The target is an ARC6 IMS domain-containing protein from Calotrichaceae.

Target sequence: MKAASIIETAEHPTNDQLCTIARTYILEEHARVGDRIYYWDNWNISVGANSSASEPTLDNDTYSWATTLSCDITNIEVSERNDIEQEYLVTVAADITVGSGSNSNLSETENQEIEYEKHVFFCYIKSIQGDYLVTSVEE

Starting antibody Fv, with VH and VL each numbered sequentially: VH: EVQLVESGGGLIQPGGSLRLSCAASGFTFDRSLISWVRQAPGKGLEWVSVILGLGTINYADSVKGRFTISRDNSKNTLYLQMSSLRAEDTAVYYCARQENLGLAYWGQGTMVTVSS VL: DIQMTQSPFTLSASVGDRVTITCRASQSVFAFLNWYQQKPGKAPKLLIYAVDKLQSGVPSRFSGSESGTDFTLTISSLQPEDFATYYCQQSRRTPYTFGQGTKVEIK

Predicted structure:
């Protein structure tokens, strides 16, 4: 689910509305808790990408993966408001746990390493044709 | 290569005015967070002012109403207009650019001396 | 405003010593805590950002940690080039306050 899009109104968004838009985007579009991303070492991958949300099916391929296991937002607040230009910055502090691993054969899928990361995300929100959208996330 | 070069420092009498410039190169200047930070001789660092990414301006209480930060994106230059200067404003003035959460790039500083 | 209180003000140490500098924030600063090194006549240099992340080019003997509102910079084995003044800074809310500094001197 995308960050909420709000039909443009005559009034400016509240801080709570902006934080909700940023929280939803970080959890659902940016961190994507539970989603596993697979990576190949194979330089011959014909699709032009070396990562995928789908587990590789090629025989005897060696690949790795990373999964965001949790994203605990420890602070979220609006750090800038420009109501004239309808631009907003929401700062999100999160503790993120990432599980990773690799397989020598396609038989192993369990995480082999757990990493604990502290992140700060700068979520820029703009009004675009009546909707308030996250237009970029920077770290 | 990121570079920040301060200029405009000098000797000024109390009550005077002075404009500092910070010429930036080697990065996208728009929306970059660049702070003014000062250090009085023999003293610690004091944050002075910033223009945040969406144009919000903040000042340290010690300089509010006397100092004005501004930027000219066409010249990649940050300014600090100082007025009603006092002896306690005597310091080396640095401009410093934020990357990630910290001030990762610093100029060499420009000295402002406020003295009779 | 968020106050940053460093201790000690001055620290005498020998090459090879483990050095620990502490910074206390008057309120929660979450991940918005940075450490700087400054040598006489030079601009400050960022060492650590976001509590424990090493800035590019900073030796691995430097590390950062936190416990609540107390933050620690550690130098695991002091080198001759590490004699300098160290500052913490919070970057959560303006004014982005610095600690008063800790001067590390040769014993």
């Amino acid at each position: 689910m995308k960050a909420a899009s709000i039909i443009e109104t005559a009034e400016h968004p509240t801080n709570d509305q902006l934080c909700t838009i940023a929280r939803t985007y970080i959890l659902e579009e940016h961190a994507r808790v539970g989603d596993r991303i697979y990576y190949w070492d194979n330089w011959n991958i014909s699709v032009g990408a070396n990562s995928s949300a789908s587990e590789p099916t090629l025989d005897n391929d060696t690949y790795s993966w990373a999964t965001t296991l949790s994203c605990d937002i420890t602070n979220i607040e609006v750090s800038e408001r420009n109501d004239i230009e309808q631009e907003y910055l929401v700062t999100v502090a999160a503790d993120i746990t990432v599980g990773s691993g690799s397989n020598s054969n396609l038989s192993e899928t369990e995480n082999q390493e757990i990493e604990y990361e502290k992140h700060v995300f700068f979520c820029y929100i703009k009004s675009i044709q009546g909707d308030y959208l996250v237009t970029s996330v920077e770290e | 290569e990121v570079q920040l070069v301060e200029s405009g420092g000098g000797l000024i009498q109390p009550g005077g005015s002075l404009r500092l410039s910070c010429a930036a190169s080697g990065f996208t200047f728009d929306r970059s967070l660049i702070s003014w930070v000062r250090q009085a001789p023999g003293k610690g660092l004091e944050w002075v002012s910033v223009i945040l990414g969406l144009g919000t301006i903040n000042y340290a209480d010690s300089v509010k109403g006397r100092f004005t930060i501004s930027r000219d994106n066409s010249k990649n230059t940050l300014y600090l207009q100082m007025s009603s200067l006092r002896a306690e404003d005597t310091a080396v003035y640095y401009c410093a650019r934020q990357e990630n959460l910290g001030l990762a790039y610093w100029g060499q500083g420009t000295m402002v001396t406020v003295s009779s | 405003d968020i106050q940053m209180t460093q201790s000690p003000f001055t620290l005498s140490a020998s090459v090879g010593d483990r050095v620990t500098i502490t910074c206390r924030a008057s309120q929660s600063v979450f991940a918005f805590l940075n450490w700087y090194q400054q040598k006489p006549g030079k601009a400050p240099k960022l060492l650590i950002y976001a509590v424990d992340k090493l800035q590019s080019g900073v030796p691995s003997r430097f590390s950062g940690s936190e416990s609540g509102t107390d933050f620690t910079l550690t130098i695991s084995s002091l080198q001759p080039e590490d004699f300098a003044t160290y500052y913490c800074q919070q970057s959560r809310r303006t004014p982005y306050t610095f600690g008063q500094g800790t001067k590390v001197e040769i014993k």

All structures and binding effects here are a prediction model's presumably sensible estimates, and none has been measured.

## Variant 1

Problem: What happens when VH threonine 56, VL phenylalanine 30 and VL arginine 92 all change to tyrosine?

Solution: The combination is expected to hurt, and the starting design remains the current lead. In the lead, VH Thr56 packs against target Glu80 and hydrogen-bonds to it through backbone and side chain. VL Phe30 rests on target Thr74 and Asn75, and VL Arg92 forms a salt bridge with target Glu77. The variant cannot be placed reliably, and no single substitution can be blamed.

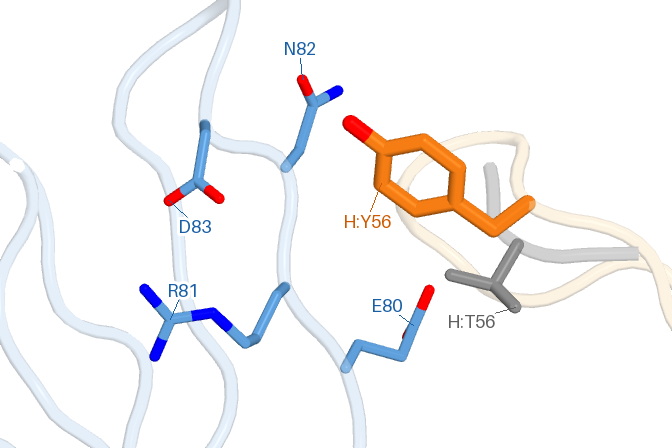
VH threonine 56 to tyrosine, overlaid on the earlier pose near target Glu80 to Asp83, with the old side chain gray, the new one orange and target residues blue. Here and below, any dashes link polar atoms that lie close in one sampled model; only those that persist from model to model count as bonds in the text.

## Variant 2

Problem: How does VH asparagine 100 to histidine, in CDR-H3, fare?

Solution: The modelled interface improves, making this the current lead. The asparagine only grazes target Phe122 and Glu139, whereas histidine packs against Glu139 and hydrogen-bonds to its backbone. The larger ring probably bridges the gap while still offering a polar nitrogen.

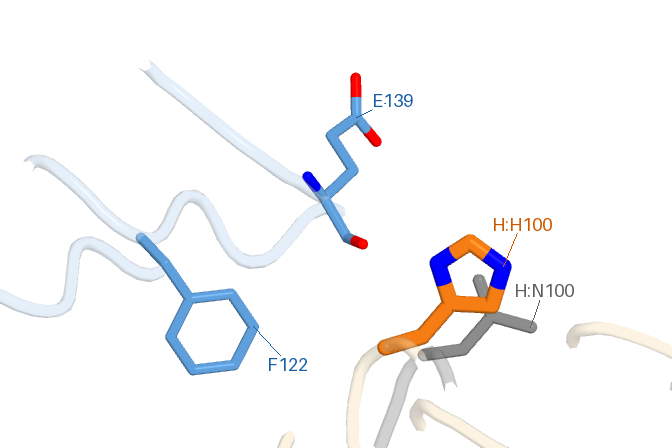
VH asparagine 100 to histidine, with target Phe122 and Glu139.

## Variant 3

Problem: What does the neighboring substitution, VH leucine 101 to phenylalanine, do?

Solution: It is computed to be unfavorable and is dropped. VH Leu101 lies on a hydrophobic patch formed by target Val120 and Phe122, and phenylalanine yields no dependable pose. Both side chains are nonpolar, so the patch may depend on leucine's particular shape.

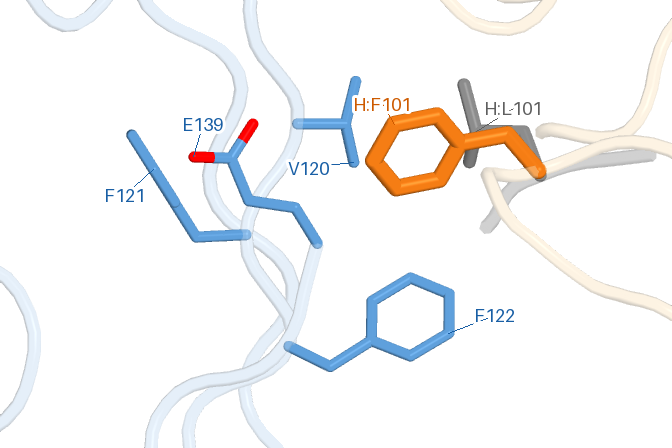
VH leucine 101 to phenylalanine, with target Val120, Phe121, Phe122 and Glu139.

## Variant 4

Problem: What follows from VL phenylalanine 30 to valine, in CDR-L1?

Solution: The change is predicted to be harmless but no help, so the lead stands. Valine still touches target Asn75 but no longer reaches Thr74, and VL Val51 and Glu66 stop packing on target Lys118. A smaller hydrophobic group apparently suffices here.

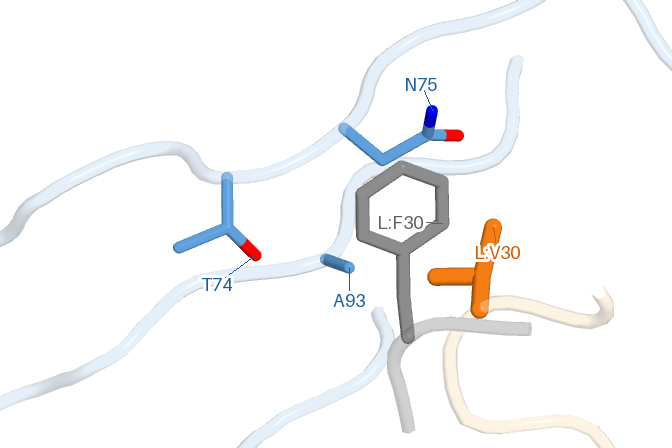
VL phenylalanine 30 to valine, with target Thr74, Asn75 and Ala93.

## Variant 5

Problem: What is the effect of VH glycine 55 to glutamate, in CDR-H2?

Solution: The modelled interface deteriorates sharply, and glycine stays. The backbone of VH Gly55 hydrogen-bonds to target Glu80, while the variant has no trustworthy placement. Charge repulsion is plausible, but adding any side chain might crowd this loop.

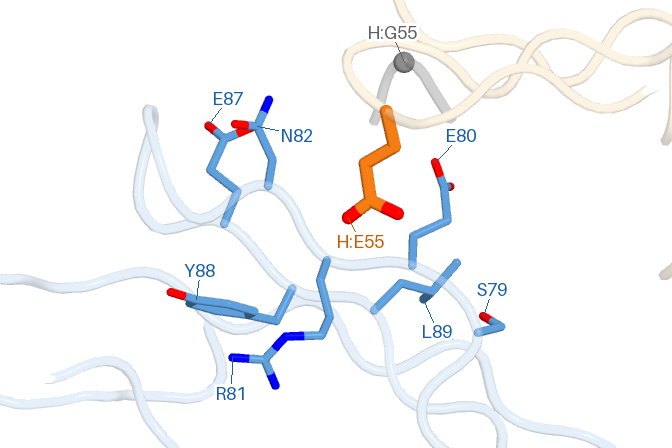
VH glycine 55 to glutamate, overlaid on the earlier pose near target Glu80, Asn82 and Glu87.

## Variant 6

Problem: And VH glycine 55 to threonine?

Solution: This is also a far poorer predicted binder and is discarded. The pose is again uncertain although threonine is neutral, so charge cannot explain both results. The loop probably needs glycine's small size or backbone freedom to bond with target Glu80.

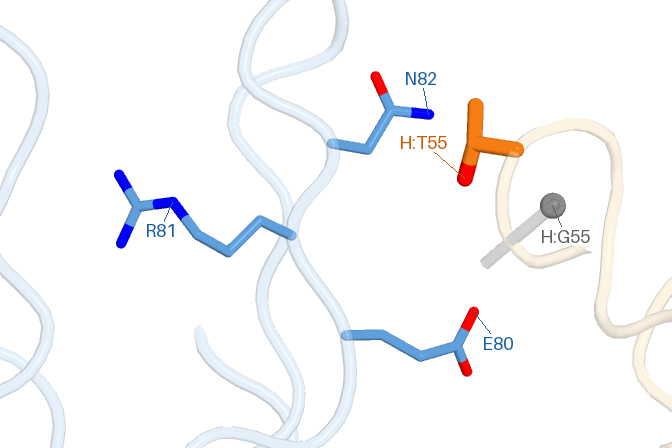
VH glycine 55 to threonine, overlaid on the earlier pose near target Glu80, Arg81 and Asn82.

## Variant 7

Problem: How does VL phenylalanine 30 to histidine compare with the current lead?

Solution: It is predicted to be very harmful, leaving the lead unchanged. No reliable pose emerges to replace the phenyl ring's packing on target Thr74 and Asn75. Since valine is tolerated, hydrophobic character may matter more than having a ring.

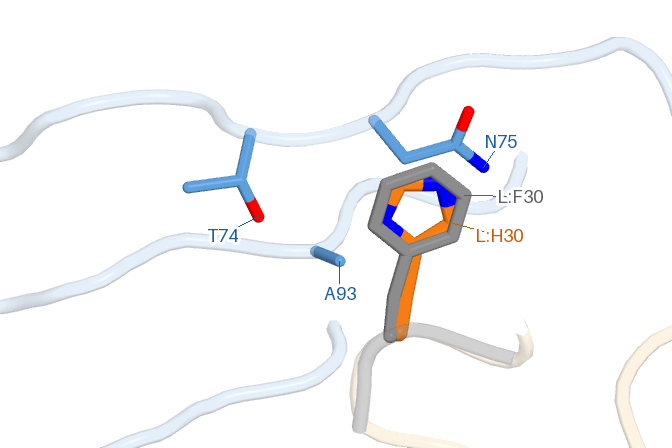
VL phenylalanine 30 to histidine, overlaid on the earlier pose near target Thr74, Asn75 and Ala93.

## Variant 8

Problem: What comes of combining VH leucine 52 to methionine, leucine 54 to arginine and leucine 101 to isoleucine?

Solution: The set is expected to hurt badly, and none of it is kept. In the lead, VH Leu52 packs on target Glu80, VH Leu54 on target Glu80, Glu87, Tyr88, Leu89 and Tyr124, and VH Leu101 on target Val120 and Phe122. The variant's position is unresolved. Burying arginine's charge could be costly, but the other substitutions may contribute.

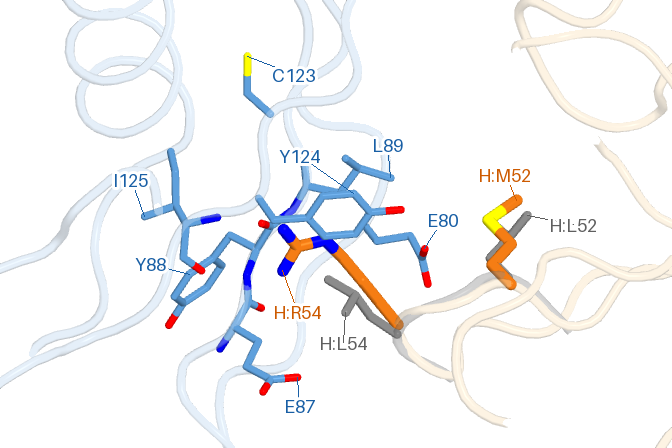
VH leucine 54 to arginine and leucine 52 to methionine, overlaid on the earlier pose near target Glu80, Leu89 and Tyr124.

## Variant 9

Problem: What about VH leucine 54 to phenylalanine alone?

Solution: The substitution is computed to be favorable and joins VH His100 in the current lead. Phenylalanine keeps the backbone hydrogen bond to target Glu80 and all of leucine's packing partners, and also reaches target Asn82. Its broad ring probably covers this stretch of strands more fully.

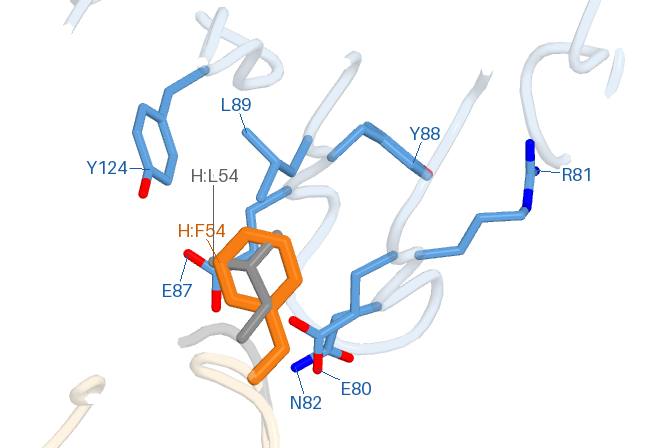
VH leucine 54 to phenylalanine, with target Glu80, Asn82, Glu87, Tyr88, Leu89 and Tyr124.

## Variant 10

Problem: How does the design respond to VL alanine 31 to valine, in CDR-L1?

Solution: It becomes a much poorer predicted binder, so alanine is retained. The alanine merely brushes target Ala93, Lys118, His119 and Val120, while valine packs on Val120. VH His100 also gains contact with target Phe122, and VL Phe30 with target Ile76 and Glu77. However, VH Gly55 and Thr56 lose their hydrogen bonds to target Glu80. The added bulk seems to shift the antibody, trading a central anchor for packing elsewhere.

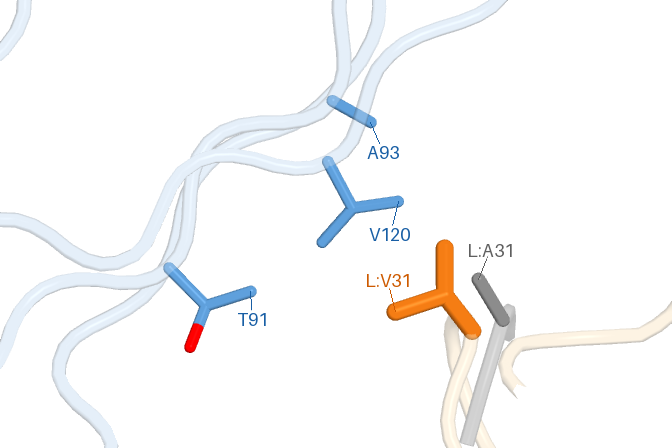
VL alanine 31 to valine, with the old binder overlaid on the new pose near target Thr91, Ala93 and Val120.

## Variant 11

Problem: What does VL valine 51 to threonine, in CDR-L2, do?

Solution: It is computed to be strongly unfavorable and is set aside. VL Val51 packs against target Lys118, and the variant has no convincing pose. Threonine is similar in shape, so its hydroxyl may be poorly suited to a nonpolar contact, though that hardly explains so large an effect.

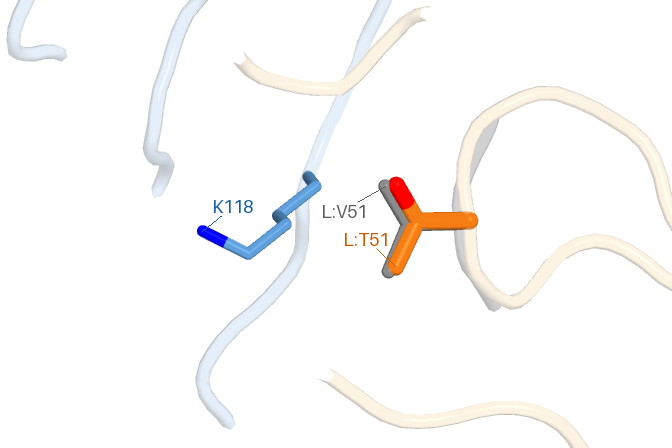
VL valine 51 to threonine, with target Lys118.

## Variant 12

Problem: What is the result of VL phenylalanine 30 to lysine?

Solution: The modelled interface deteriorates greatly, and phenylalanine stays. The model cannot settle on a pose for the variant. As with histidine, a strongly polar group seems a poor replacement for the nonpolar surface lying against target Thr74 and Asn75.

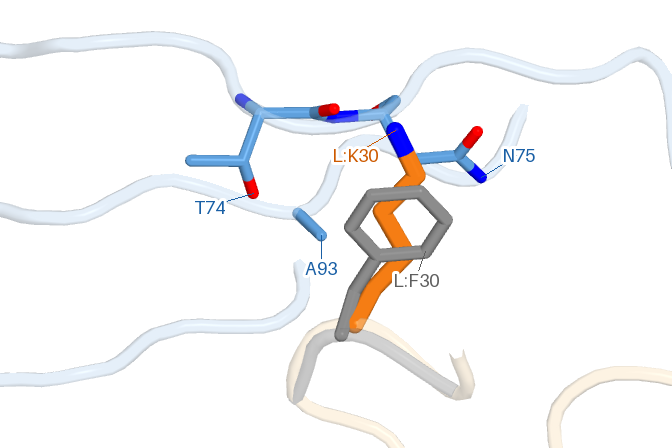
VL phenylalanine 30 to lysine, overlaid on the earlier pose near target Thr74, Asn75 and Ala93.

## Variant 13

Problem: How do VH glycine 53 to arginine, VL aspartate 52 to tryptophan and VL arginine 92 to tyrosine fare together?

Solution: They are predicted to be helpful, and all enter the current lead. VH Arg53 preserves the backbone hydrogen bond to target Glu80, while its long side chain packs on target Phe122 and Tyr124 and hydrogen-bonds to Tyr124. VL Asp52 scarcely meets target Tyr116, Glu117 and Lys118, but tryptophan packs on the latter pair and hydrogen-bonds to the Lys118 backbone. VL Tyr92 exchanges the salt bridge with target Glu77 for a hydrogen bond and packing.

Elsewhere, VL Lys53 gives up its bond to the target Lys118 backbone and forms a salt bridge with target Glu139. VL Ala31 now packs on target Lys118, and VL Phe32 leaves target Thr91. Wider coverage plausibly explains the gain, but the credit belongs to the set.

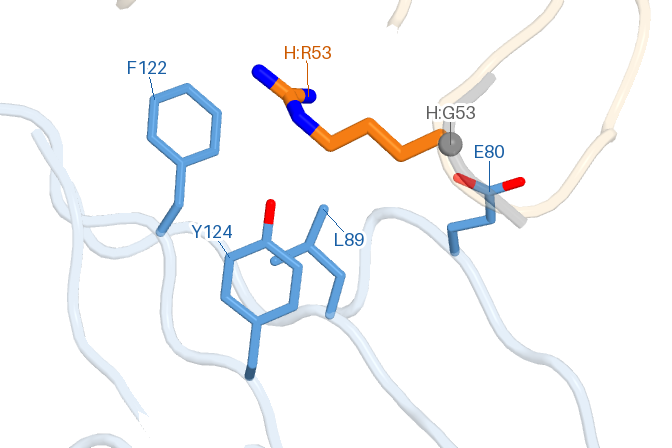
VH glycine 53 to arginine, with target Glu80, Leu89, Phe122 and Tyr124.

## Variant 14

Problem: What happens with VH asparagine 58 to tyrosine, VL phenylalanine 30 to tyrosine and VL arginine 93 to threonine?

Solution: The group is expected neither to help nor to hurt, and is not adopted. VH position 58 makes no lasting contact with either side chain. VL Tyr30 keeps the packing on target Thr74 and Asn75 and adds a hydrogen bond to Asn75, while VL Thr93 loses the salt bridge with target Glu77. These effects may cancel, or each may be small.

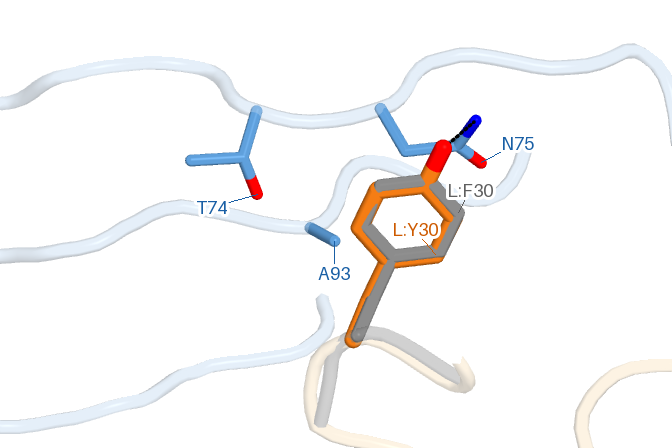
VL phenylalanine 30 to tyrosine, with target Thr74, Asn75 and Ala93.

## Variant 15

Problem: What follows from reverting VH phenylalanine 54 to leucine, VH histidine 100 to asparagine and VL tyrosine 92 to arginine?

Solution: The result is a poorer predicted binder, so the lead holds. VH Leu54 misses target Asn82, VH Asn100 packs on target Glu139 without the hydrogen bond, and VL Arg92 returns to its salt bridge with target Glu77. VH Arg53 and VL Trp52 also lose their hydrogen bonds to target Tyr124 and Lys118, respectively. New contacts from VH Arg31 to target Tyr124, Ser136 and Glu138 apparently do not compensate. This agrees with the earlier gains at VH 54 and 100 but does not isolate VL 92.

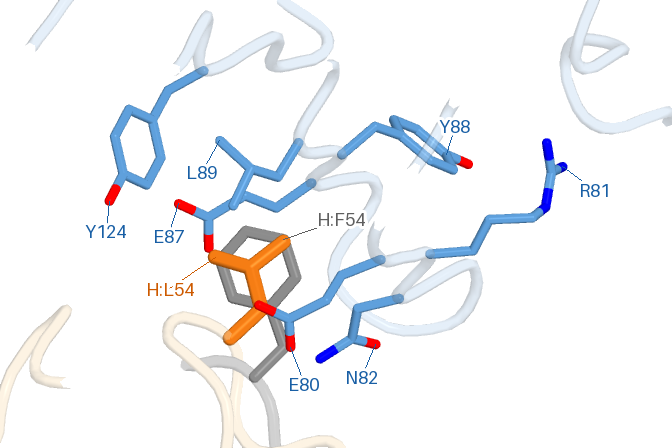
VH phenylalanine 54 to leucine, with target Glu80, Asn82, Glu87, Tyr88, Leu89 and Tyr124.

## Variant 16

Problem: What is the effect of VL tyrosine 92 to glutamate, in CDR-L3?

Solution: It is expected to hurt, and tyrosine is kept. The hydrogen bond and packing with target Glu77 give way to neighboring negative charges, which probably repel. VL Phe32 regains target Thr91, but VH Phe54 loses target Asn82.

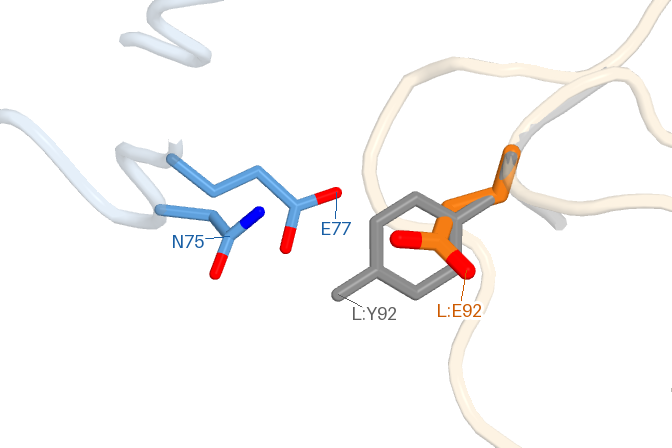
VL tyrosine 92 to glutamate, with target Asn75 and Glu77.

## The resulting design

Variant 13 is the best overall, carrying VH Arg53, Phe54 and His100 with VL Trp52 and Tyr92. It is a far better predicted binder than the start, and its interface is modelled with moderate confidence.

Final sequence: VH: EVQLVESGGGLIQPGGSLRLSCAASGFTFDRSLISWVRQAPGKGLEWVSVILRFGTINYADSVKGRFTISRDNSKNTLYLQMSSLRAEDTAVYYCARQEHLGLAYWGQGTMVTVSS VL: DIQMTQSPFTLSASVGDRVTITCRASQSVFAFLNWYQQKPGKAPKLLIYAVWKLQSGVPSRFSGSESGTDFTLTISSLQPEDFATYYCQQSYRTPYTFGQGTKVEIK

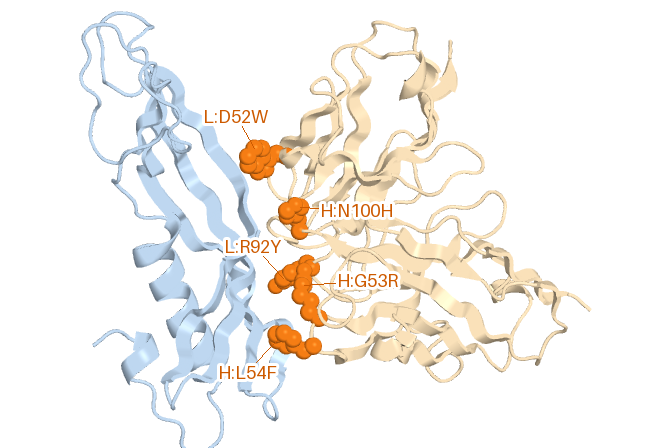
The whole final complex, with the target pale blue, the binder pale orange and side chains that differ from the start as orange spheres.

## What this target wants

The predictions favor a CDR-H2 loop whose backbone, from VH 53 to 56, hydrogen-bonds to target Glu80. That loop does best with glycine at VH 55 and phenylalanine at VH 54, against target Tyr88, Leu89 and Tyr124. In CDR-H3, they favor histidine at VH 100 for target Glu139 and leucine at VH 101 for target Val120 and Phe122.

On VL, they favor a largely hydrophobic side chain at 30, small alanine at 31, valine at 51 beside target Lys118, and a hydrogen-bond donor at 92 facing target Glu77. VH Arg53, VL Trp52 and VL Tyr92 are supported as a group.

They disfavor glutamate or threonine at VH 55, phenylalanine at VH 101, histidine or lysine at VL 30, valine at VL 31, threonine at VL 51 and negative charge at VL 92. Extra packing appears worthwhile only while the hold on target Glu80 survives.